The binder covers a surface of the Peptidase M12A domain-containing protein from Tetranychus urticae that is built from several strands, their neighbouring loops and part of a helix. A minibinder of 64 residues, it lays its own strand between target strands and rests two helices alongside.

Target sequence: MAPGSLWKDKTIPYEIDPALASHRATILAAMNEISGTTCIKFVPRNGQTRYLNIKSSQSCNVVVGSIPGGTPLNLSNMCVCKGIIMHGLYHAAGAARPGDTGPYHEDGFPCVRLTYDINNAQLCTKNVLNQAEINNLKKIYKC

Starting binder: MKEEIKKSYEAMVEVLKEVAKKYELSEKHLEKLLKELKELYEKIIKKYDEGKGPFVFFIIVYEN

Structure prediction before any mutation:
Amino acid sequence: MAPGSLWKDKTIPYEIDPALASHRATILAAMNEISGTTCIKFVPRNGQTRYLNIKSSQSCNVVVGSIPGGTPLNLSNMCVCKGIIMHGLYHAAGAARPGDTGPYHEDGFPCVRLTYDINNAQLCTKNVLNQAEINNLKKIYKC
Amino acid sequence: MKEEIKKSYEAMVEVLKEVAKKYELSEKHLEKLLKELKELYEKIIKKYDEGKGPFVFFIIVYEN
């Protein structure tokens, strides 16, 4: 289960939108949960063309995996909590849910799928990845 | 609350246009994604009206 491009050297360069400055500590805490339980590292971007671009937005969305020109993780005021940010980082690292991948090539189109998670307040209180999430990241990154 | 949902929808329309440009998707493919987005937001509004959840997190999967 490795549907997107993985990050080179298991390292995710990142930028954080200045508009999210008040949430920087929460964003870093979510990153540390992943880097503390897997072999994935987060480093500040220094010129890399593949990087995690964490932006303030009116919607909450992420693209799975590493893409040229930057992988967006867009956060509205409704999703700037540790649990949801960890969920976004999990997907940004390259993990997809079962059923989020598969052939979608009717008419020869590349497979771009839009899926969603209708969330409740309990996801915002999540402080750690669960063991299944940790194991999946370790598997796809061969930690 | 309904205004925030409308703003979220409008922001997601712009995200899909950026995705379409980045991945060089045809107009037909973008139209399909926008139709799917509209259908999802109709479900979101229904769940909001039922008190079941004000929040959606979208996941965009590209598979070559």

The structures and binding effects described here, however plausible, are computed rather than measured. Every substitution is in the binder, and each variant is made from and compared with the reference, the best design so far.

## Variant 1: K7Q and F57R

If K7Q and F57R go into the binder, is the complex more or less stable?

Result: Less stable, by prediction, so the starting design remains the reference. Binder F57 sits on the strand among target C60, V62, L73, I84 and H87, while K7, on the first helix, meets target Q58. Burying a charge in the ring's largely nonpolar site is a plausible cost, but the variant cannot be placed reliably, so its contacts are unknown.

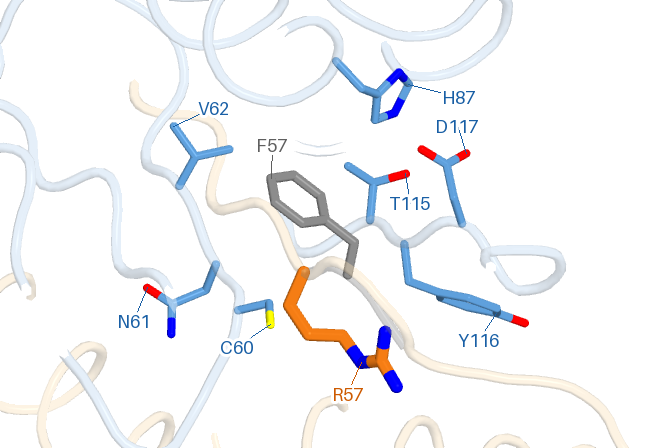
F57R, with the old side chain gray and the new one orange, near target C60, V62 and H87 in blue. Throughout, dashed lines are the polar contacts of just the one model drawn; some don't hold up in repeat predictions, and the text doesn't count them.

## Variant 2: K32R and V61E

Do K32R and V61E confer improved recognition of the target?

Result: Yes, predicted recognition improves, and both are carried forward. On the binder's second helix, R32 keeps lysine's contact with target Y104, adding a hydrogen bond to it and a salt bridge to target E106. On the strand, E61 keeps valine's backbone bond to target R113 and also pairs with its charge. Either charge pairing could contribute.

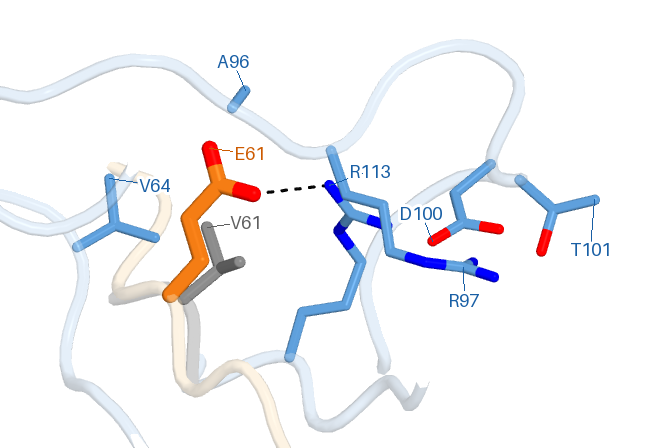
V61E beside target V64, A96 and R113.

## Variant 3: S8A and E63L

Are S8A and E63L favourable or unfavourable for binding?

Result: Unfavourable in the model; the reference stands. Binder L63 preserves the strand's backbone bond to target C111 but cannot make glutamate's salt bridge to target R113. On the first helix, A8 rests against target S59, which serine only grazes. The lost charge is a likely cause, though it is not tested alone.

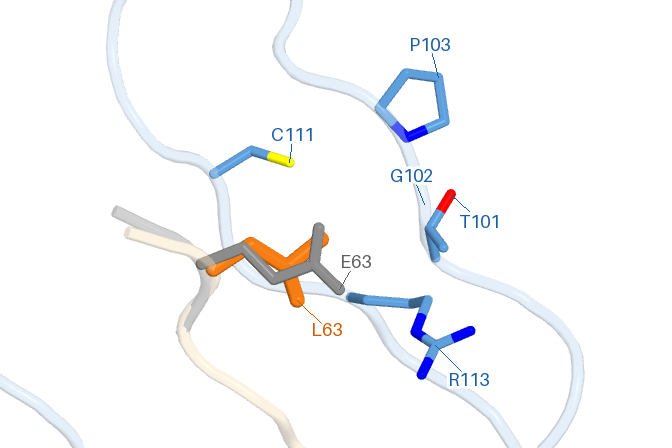
E63L beside target G102, C111 and R113.

## Variant 4: Y23I

Is Y23I likely to hurt the interaction with the target?

Result: No, it is predicted to help, and it joins the reference. At the end of the binder's first helix, tyrosine touches target P3, I67 and V112, whereas isoleucine keeps only I67. Binder Y62 now reaches that residue too. A smaller aliphatic group may let helix and strand settle better, although the contacts do not clearly explain the gain.

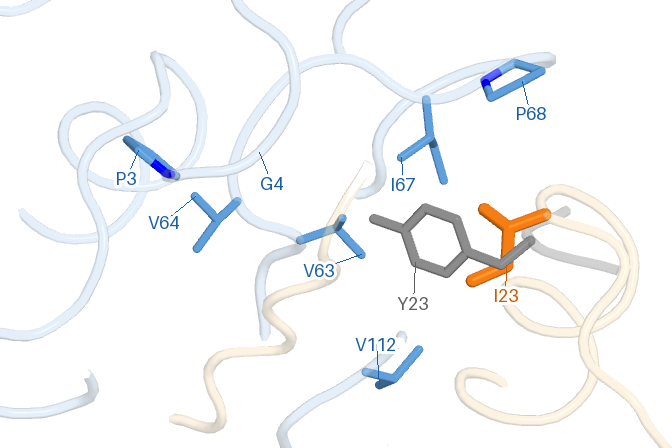
Y23I near target P3, I67 and V112.

## Variant 5: L33A

With L33A in the binder, is the complex more or less stable?

Result: About equally stable, as computed; L33 stays. This second-helix leucine lies against target V112, which alanine scarcely reaches. That contact therefore seems dispensable, or is offset by a new hydrogen bond between binder N64 and target H105.

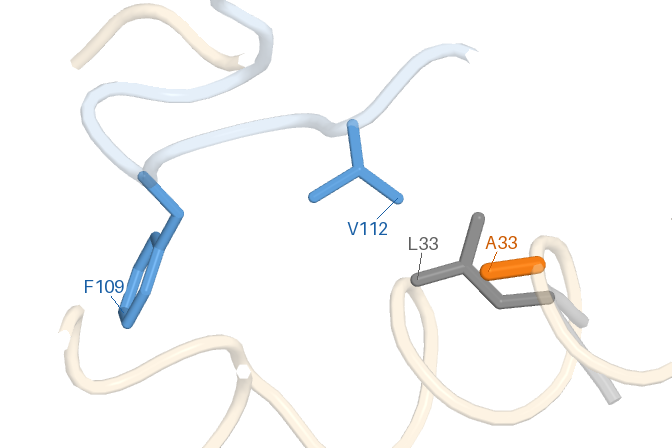
L33A near target F109 and V112.

## Variant 6: F57H and Y62N

Does the binder recognise the target better with F57H and Y62N?

Result: No, predicted recognition is far worse, and neither is kept. Binder H57 only brushes target C60 and H87, losing phenylalanine's broad packing and its backbone bond to target D117. Further along the strand, N62 trades tyrosine's contacts with target I67 and V112 for P3. Binder F58 also loses packing. The polar histidine probably suits its site poorly, but Y62N may share the blame.

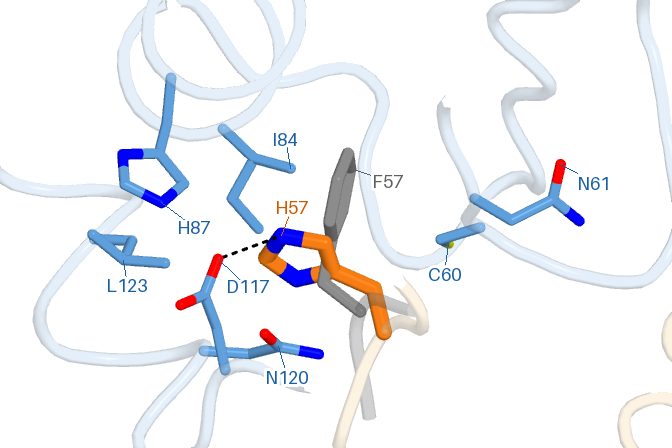
F57H among target C60, I84, H87 and D117.

## Variant 7: K7R and L37F

Do K7R and L37F favour or disfavour binding?

Result: Neither; the prediction looks neutral, and the reference is unchanged. Binder R7 meets target Q58 as lysine does, and second-helix F37 takes over leucine's contact with target L114. Each keeps its charged or nonpolar character, which may explain the tolerance.

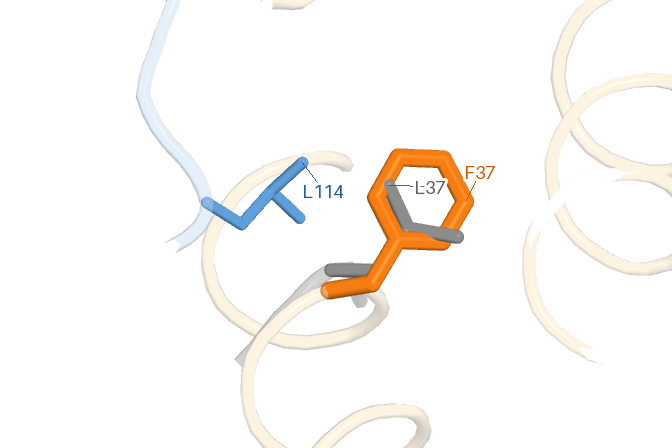
L37F beside target L114.

## Variant 8: V56P and Y62V

Are V56P and Y62V likely to harm the interaction?

Result: No, they are expected to help, and both enter the reference. Binder P56 retains valine's contact with target Y116, and its ring may steady the start of the strand. Binder V62 touches target P3 in place of tyrosine's partners, I67 and V112. Either a stiffer backbone or reduced bulk could be responsible.

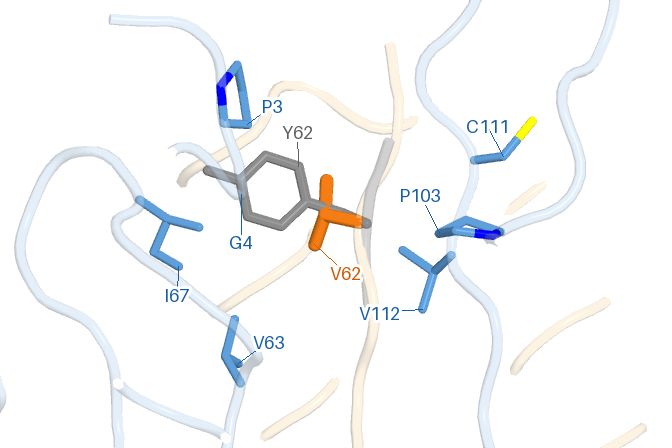
Y62V near target P3, I67 and V112.

## Variant 9: H29R

Does H29R leave the complex more or less stable?

Result: Modelled stability is about the same, so H29 remains. On the binder's second helix, histidine touches target C111 and hydrogen-bonds to the backbone of target P110. Arginine instead forms a salt bridge with target D107, apparently an even exchange.

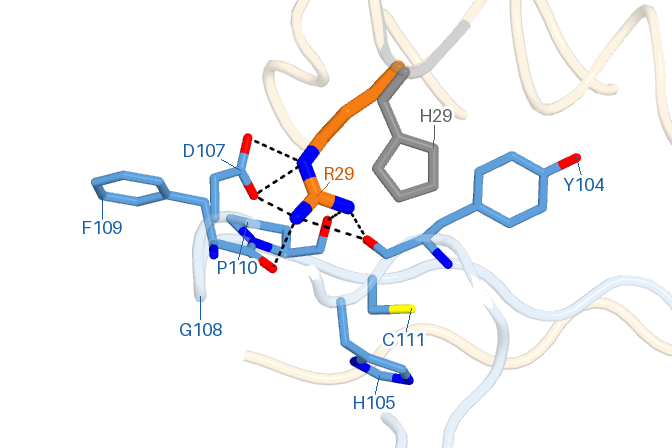
H29R near target D107, P110 and C111.

## Variant 10: K7L and L16F

Do K7L and L16F improve recognition of the target?

Result: No, computed recognition worsens, and both are dropped. Binder L7 still meets target Q58. Also on the first helix, F16 presses against target V112 and L114, where leucine hardly reaches L114. However, binder L25 loses target C111 and V112, and binder H29 loses its hydrogen bond. The larger ring may displace its neighbours, though removing lysine's charge could also matter.

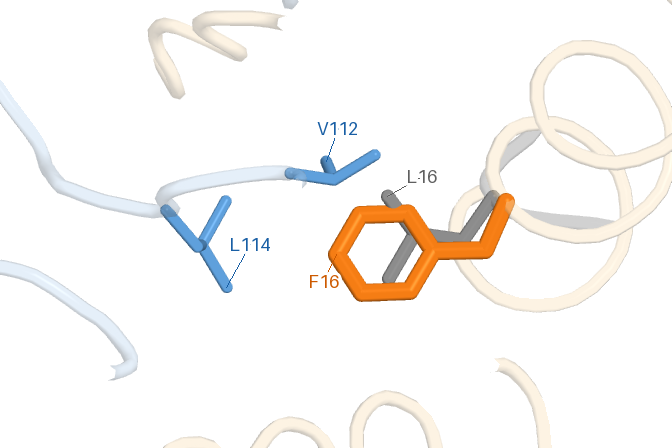
L16F beside target V112 and L114.

## Variant 11: V62Y and E63V

Is the pair V62Y and E63V favourable or unfavourable for binding?

Result: Unfavourable, by prediction; the reference holds. Binder Y62 keeps target P3 and adds P110, while binder V63 keeps the backbone bond to target C111. These local contacts do not explain the decline, although binder L25, F55 and N64 lose packing elsewhere. The outcome fits a preference for valine at 62, glutamate at 63, or both.

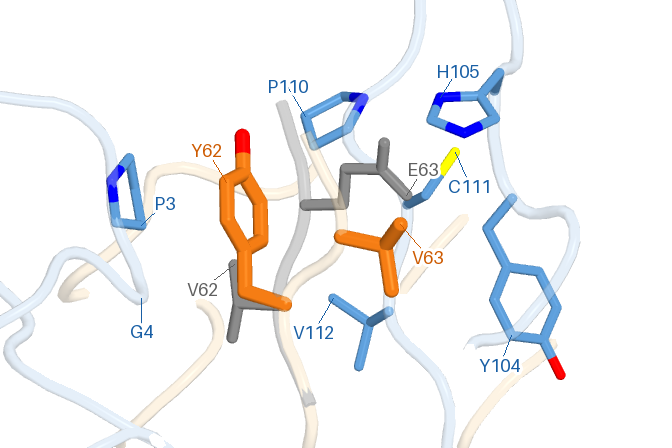
V62Y and E63V near target P3, P110 and C111.

## Variant 12: L40M

Is L40M likely to weaken the interaction?

Result: No, the predicted interaction stays about the same, and L40 is retained. From the binder's second helix, both leucine and methionine lie against target L114 and Y116. A nonpolar side chain of similar size seems sufficient.

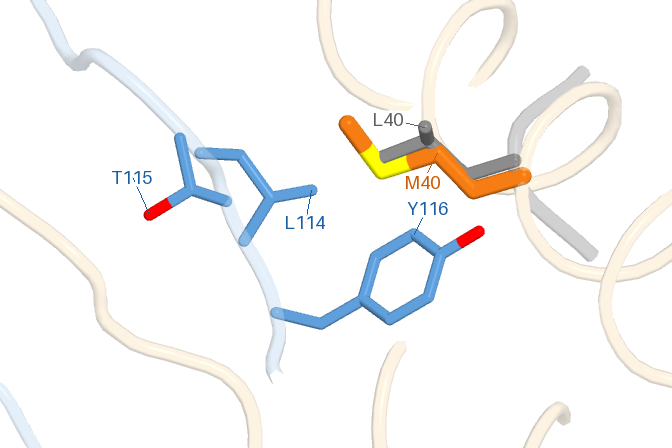
L40M beside target L114 and Y116.

## Variant 13: L33N and N64M

If the binder carries L33N and N64M, is the complex more or less stable?

Result: About equally stable in the model; neither is adopted. Binder N33 loses leucine's contact with target L114 but stays against target V112 and hydrogen-bonds to its backbone, perhaps compensating. At the binder's tail, M64 gives up asparagine's contact with target P3 and only skims F109 and P110.

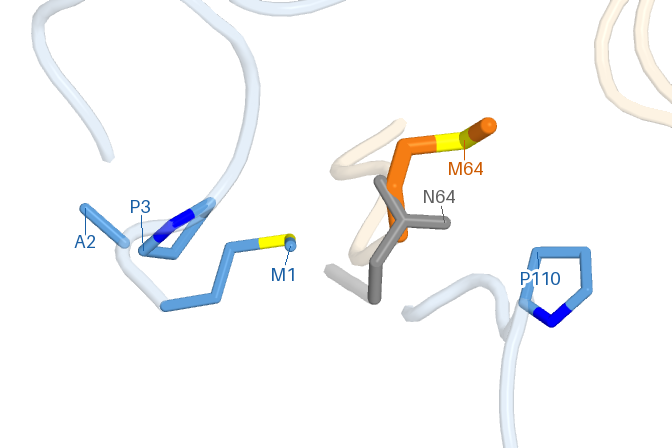
N64M near target A2, P3 and P110.

## Variant 14: P54G

Does P54G confer better recognition of the target?

Result: Yes, modelled recognition improves, and this becomes the reference. In the loop before the binder's strand, proline rests on target I118, which glycine scarcely touches. Meanwhile, binder F57 gains target C79. A more flexible loop may help the strand seat itself, since direct contact at position 54 does not explain the gain.

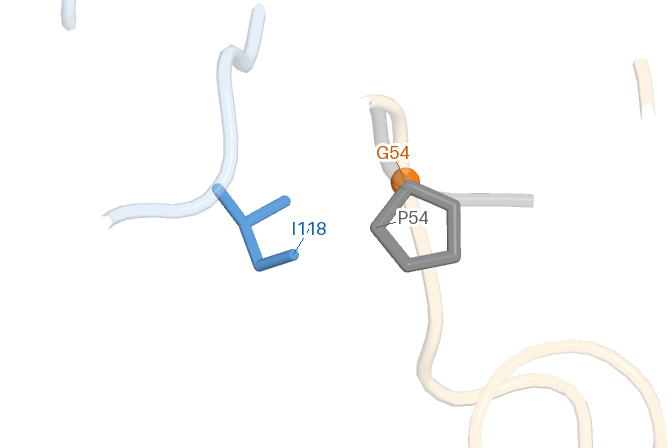
P54G beside target I118.

## Variant 15: E4D and I23V

Do E4D and I23V work for or against binding?

Result: Neither; they are predicted to be neutral and are not kept. Both acids at binder position 4 lie at the fringe of target Q58 and M78. Binder V23 loses isoleucine's contacts with target P3 and P110 but keeps I67, suggesting that a compact branched group is enough.

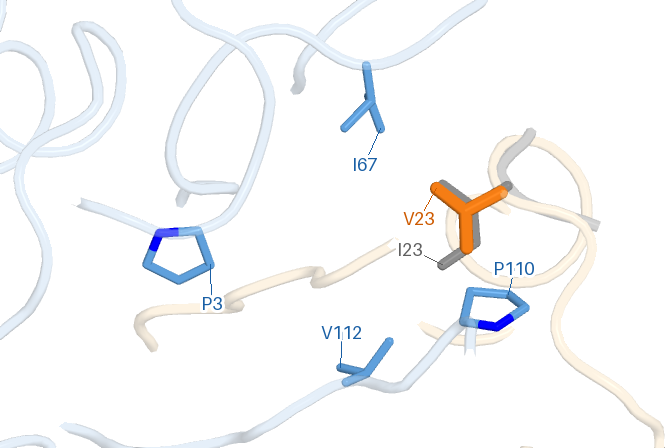
I23V near target P3, I67 and P110.

## Variant 16: A11D

Is A11D likely to hurt the interaction?

Result: No, the computed interaction is about the same, so A11 stays. On the binder's first helix, aspartate keeps alanine's contact with target Q58 and adds hydrogen bonds to target S57 and S59. These may only repay the cost of stripping water from the charged group.

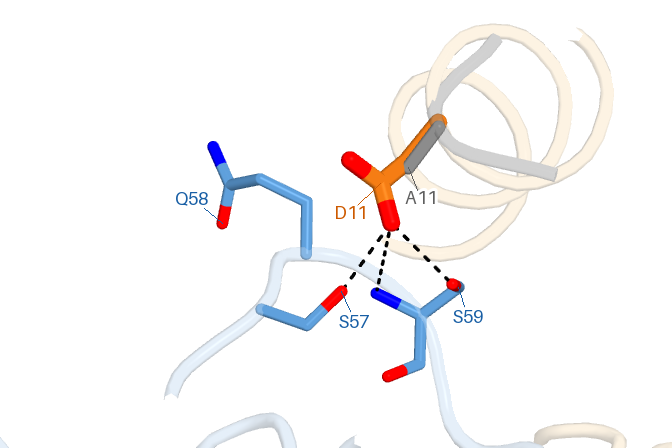
A11D beside target S57, Q58 and S59.

## What this target wants

The best design overall is variant 14, which carries Y23I, K32R, P54G, V56P, V61E and Y62V and is predicted to bind far better than the start, with a confidently modelled interface.

Final binder: MKEEIKKSYEAMVEVLKEVAKKIELSEKHLERLLKELKELYEKIIKKYDEGKGGFPFFIIEVEN

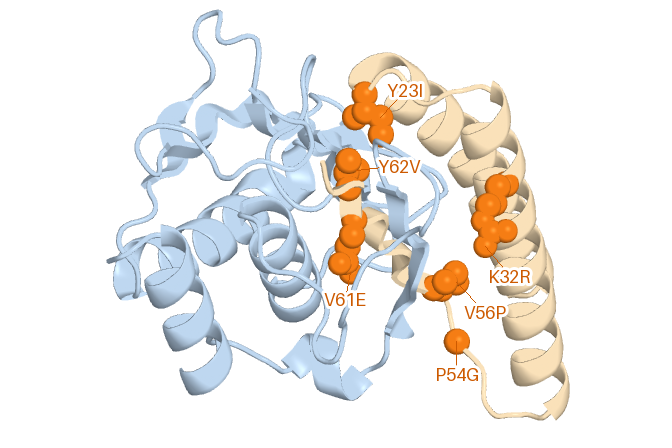
The final complex, with the target pale blue, the binder pale orange and the side chains that differ from the start as orange spheres.

The predictions favour a binder strand whose backbone pairs with target strands on both sides, with nonpolar F55, F57, F58, I59 and I60 supplying much of the packing. Of these, only F57 is varied, and both variants with a charged or polar replacement fare worse, each alongside another substitution. Glycine at 54 is favoured on its own. The support for binder P56, V62 and R32, and for glutamates at 61 and 63 near target R113, comes only from paired changes.

On the binder's helices, the predictions favour a compact branched residue at 23, facing target I67, and accept the nonpolar alternatives tried at 37 and 40, facing target L114. Positions 11, 29 and 33 appear tolerant. The predictions argue against replacing the binder's phenylalanine at 57 with a polar group, keeping tyrosine at 23 and, more tentatively, adding bulk at 16 or making 63 nonpolar.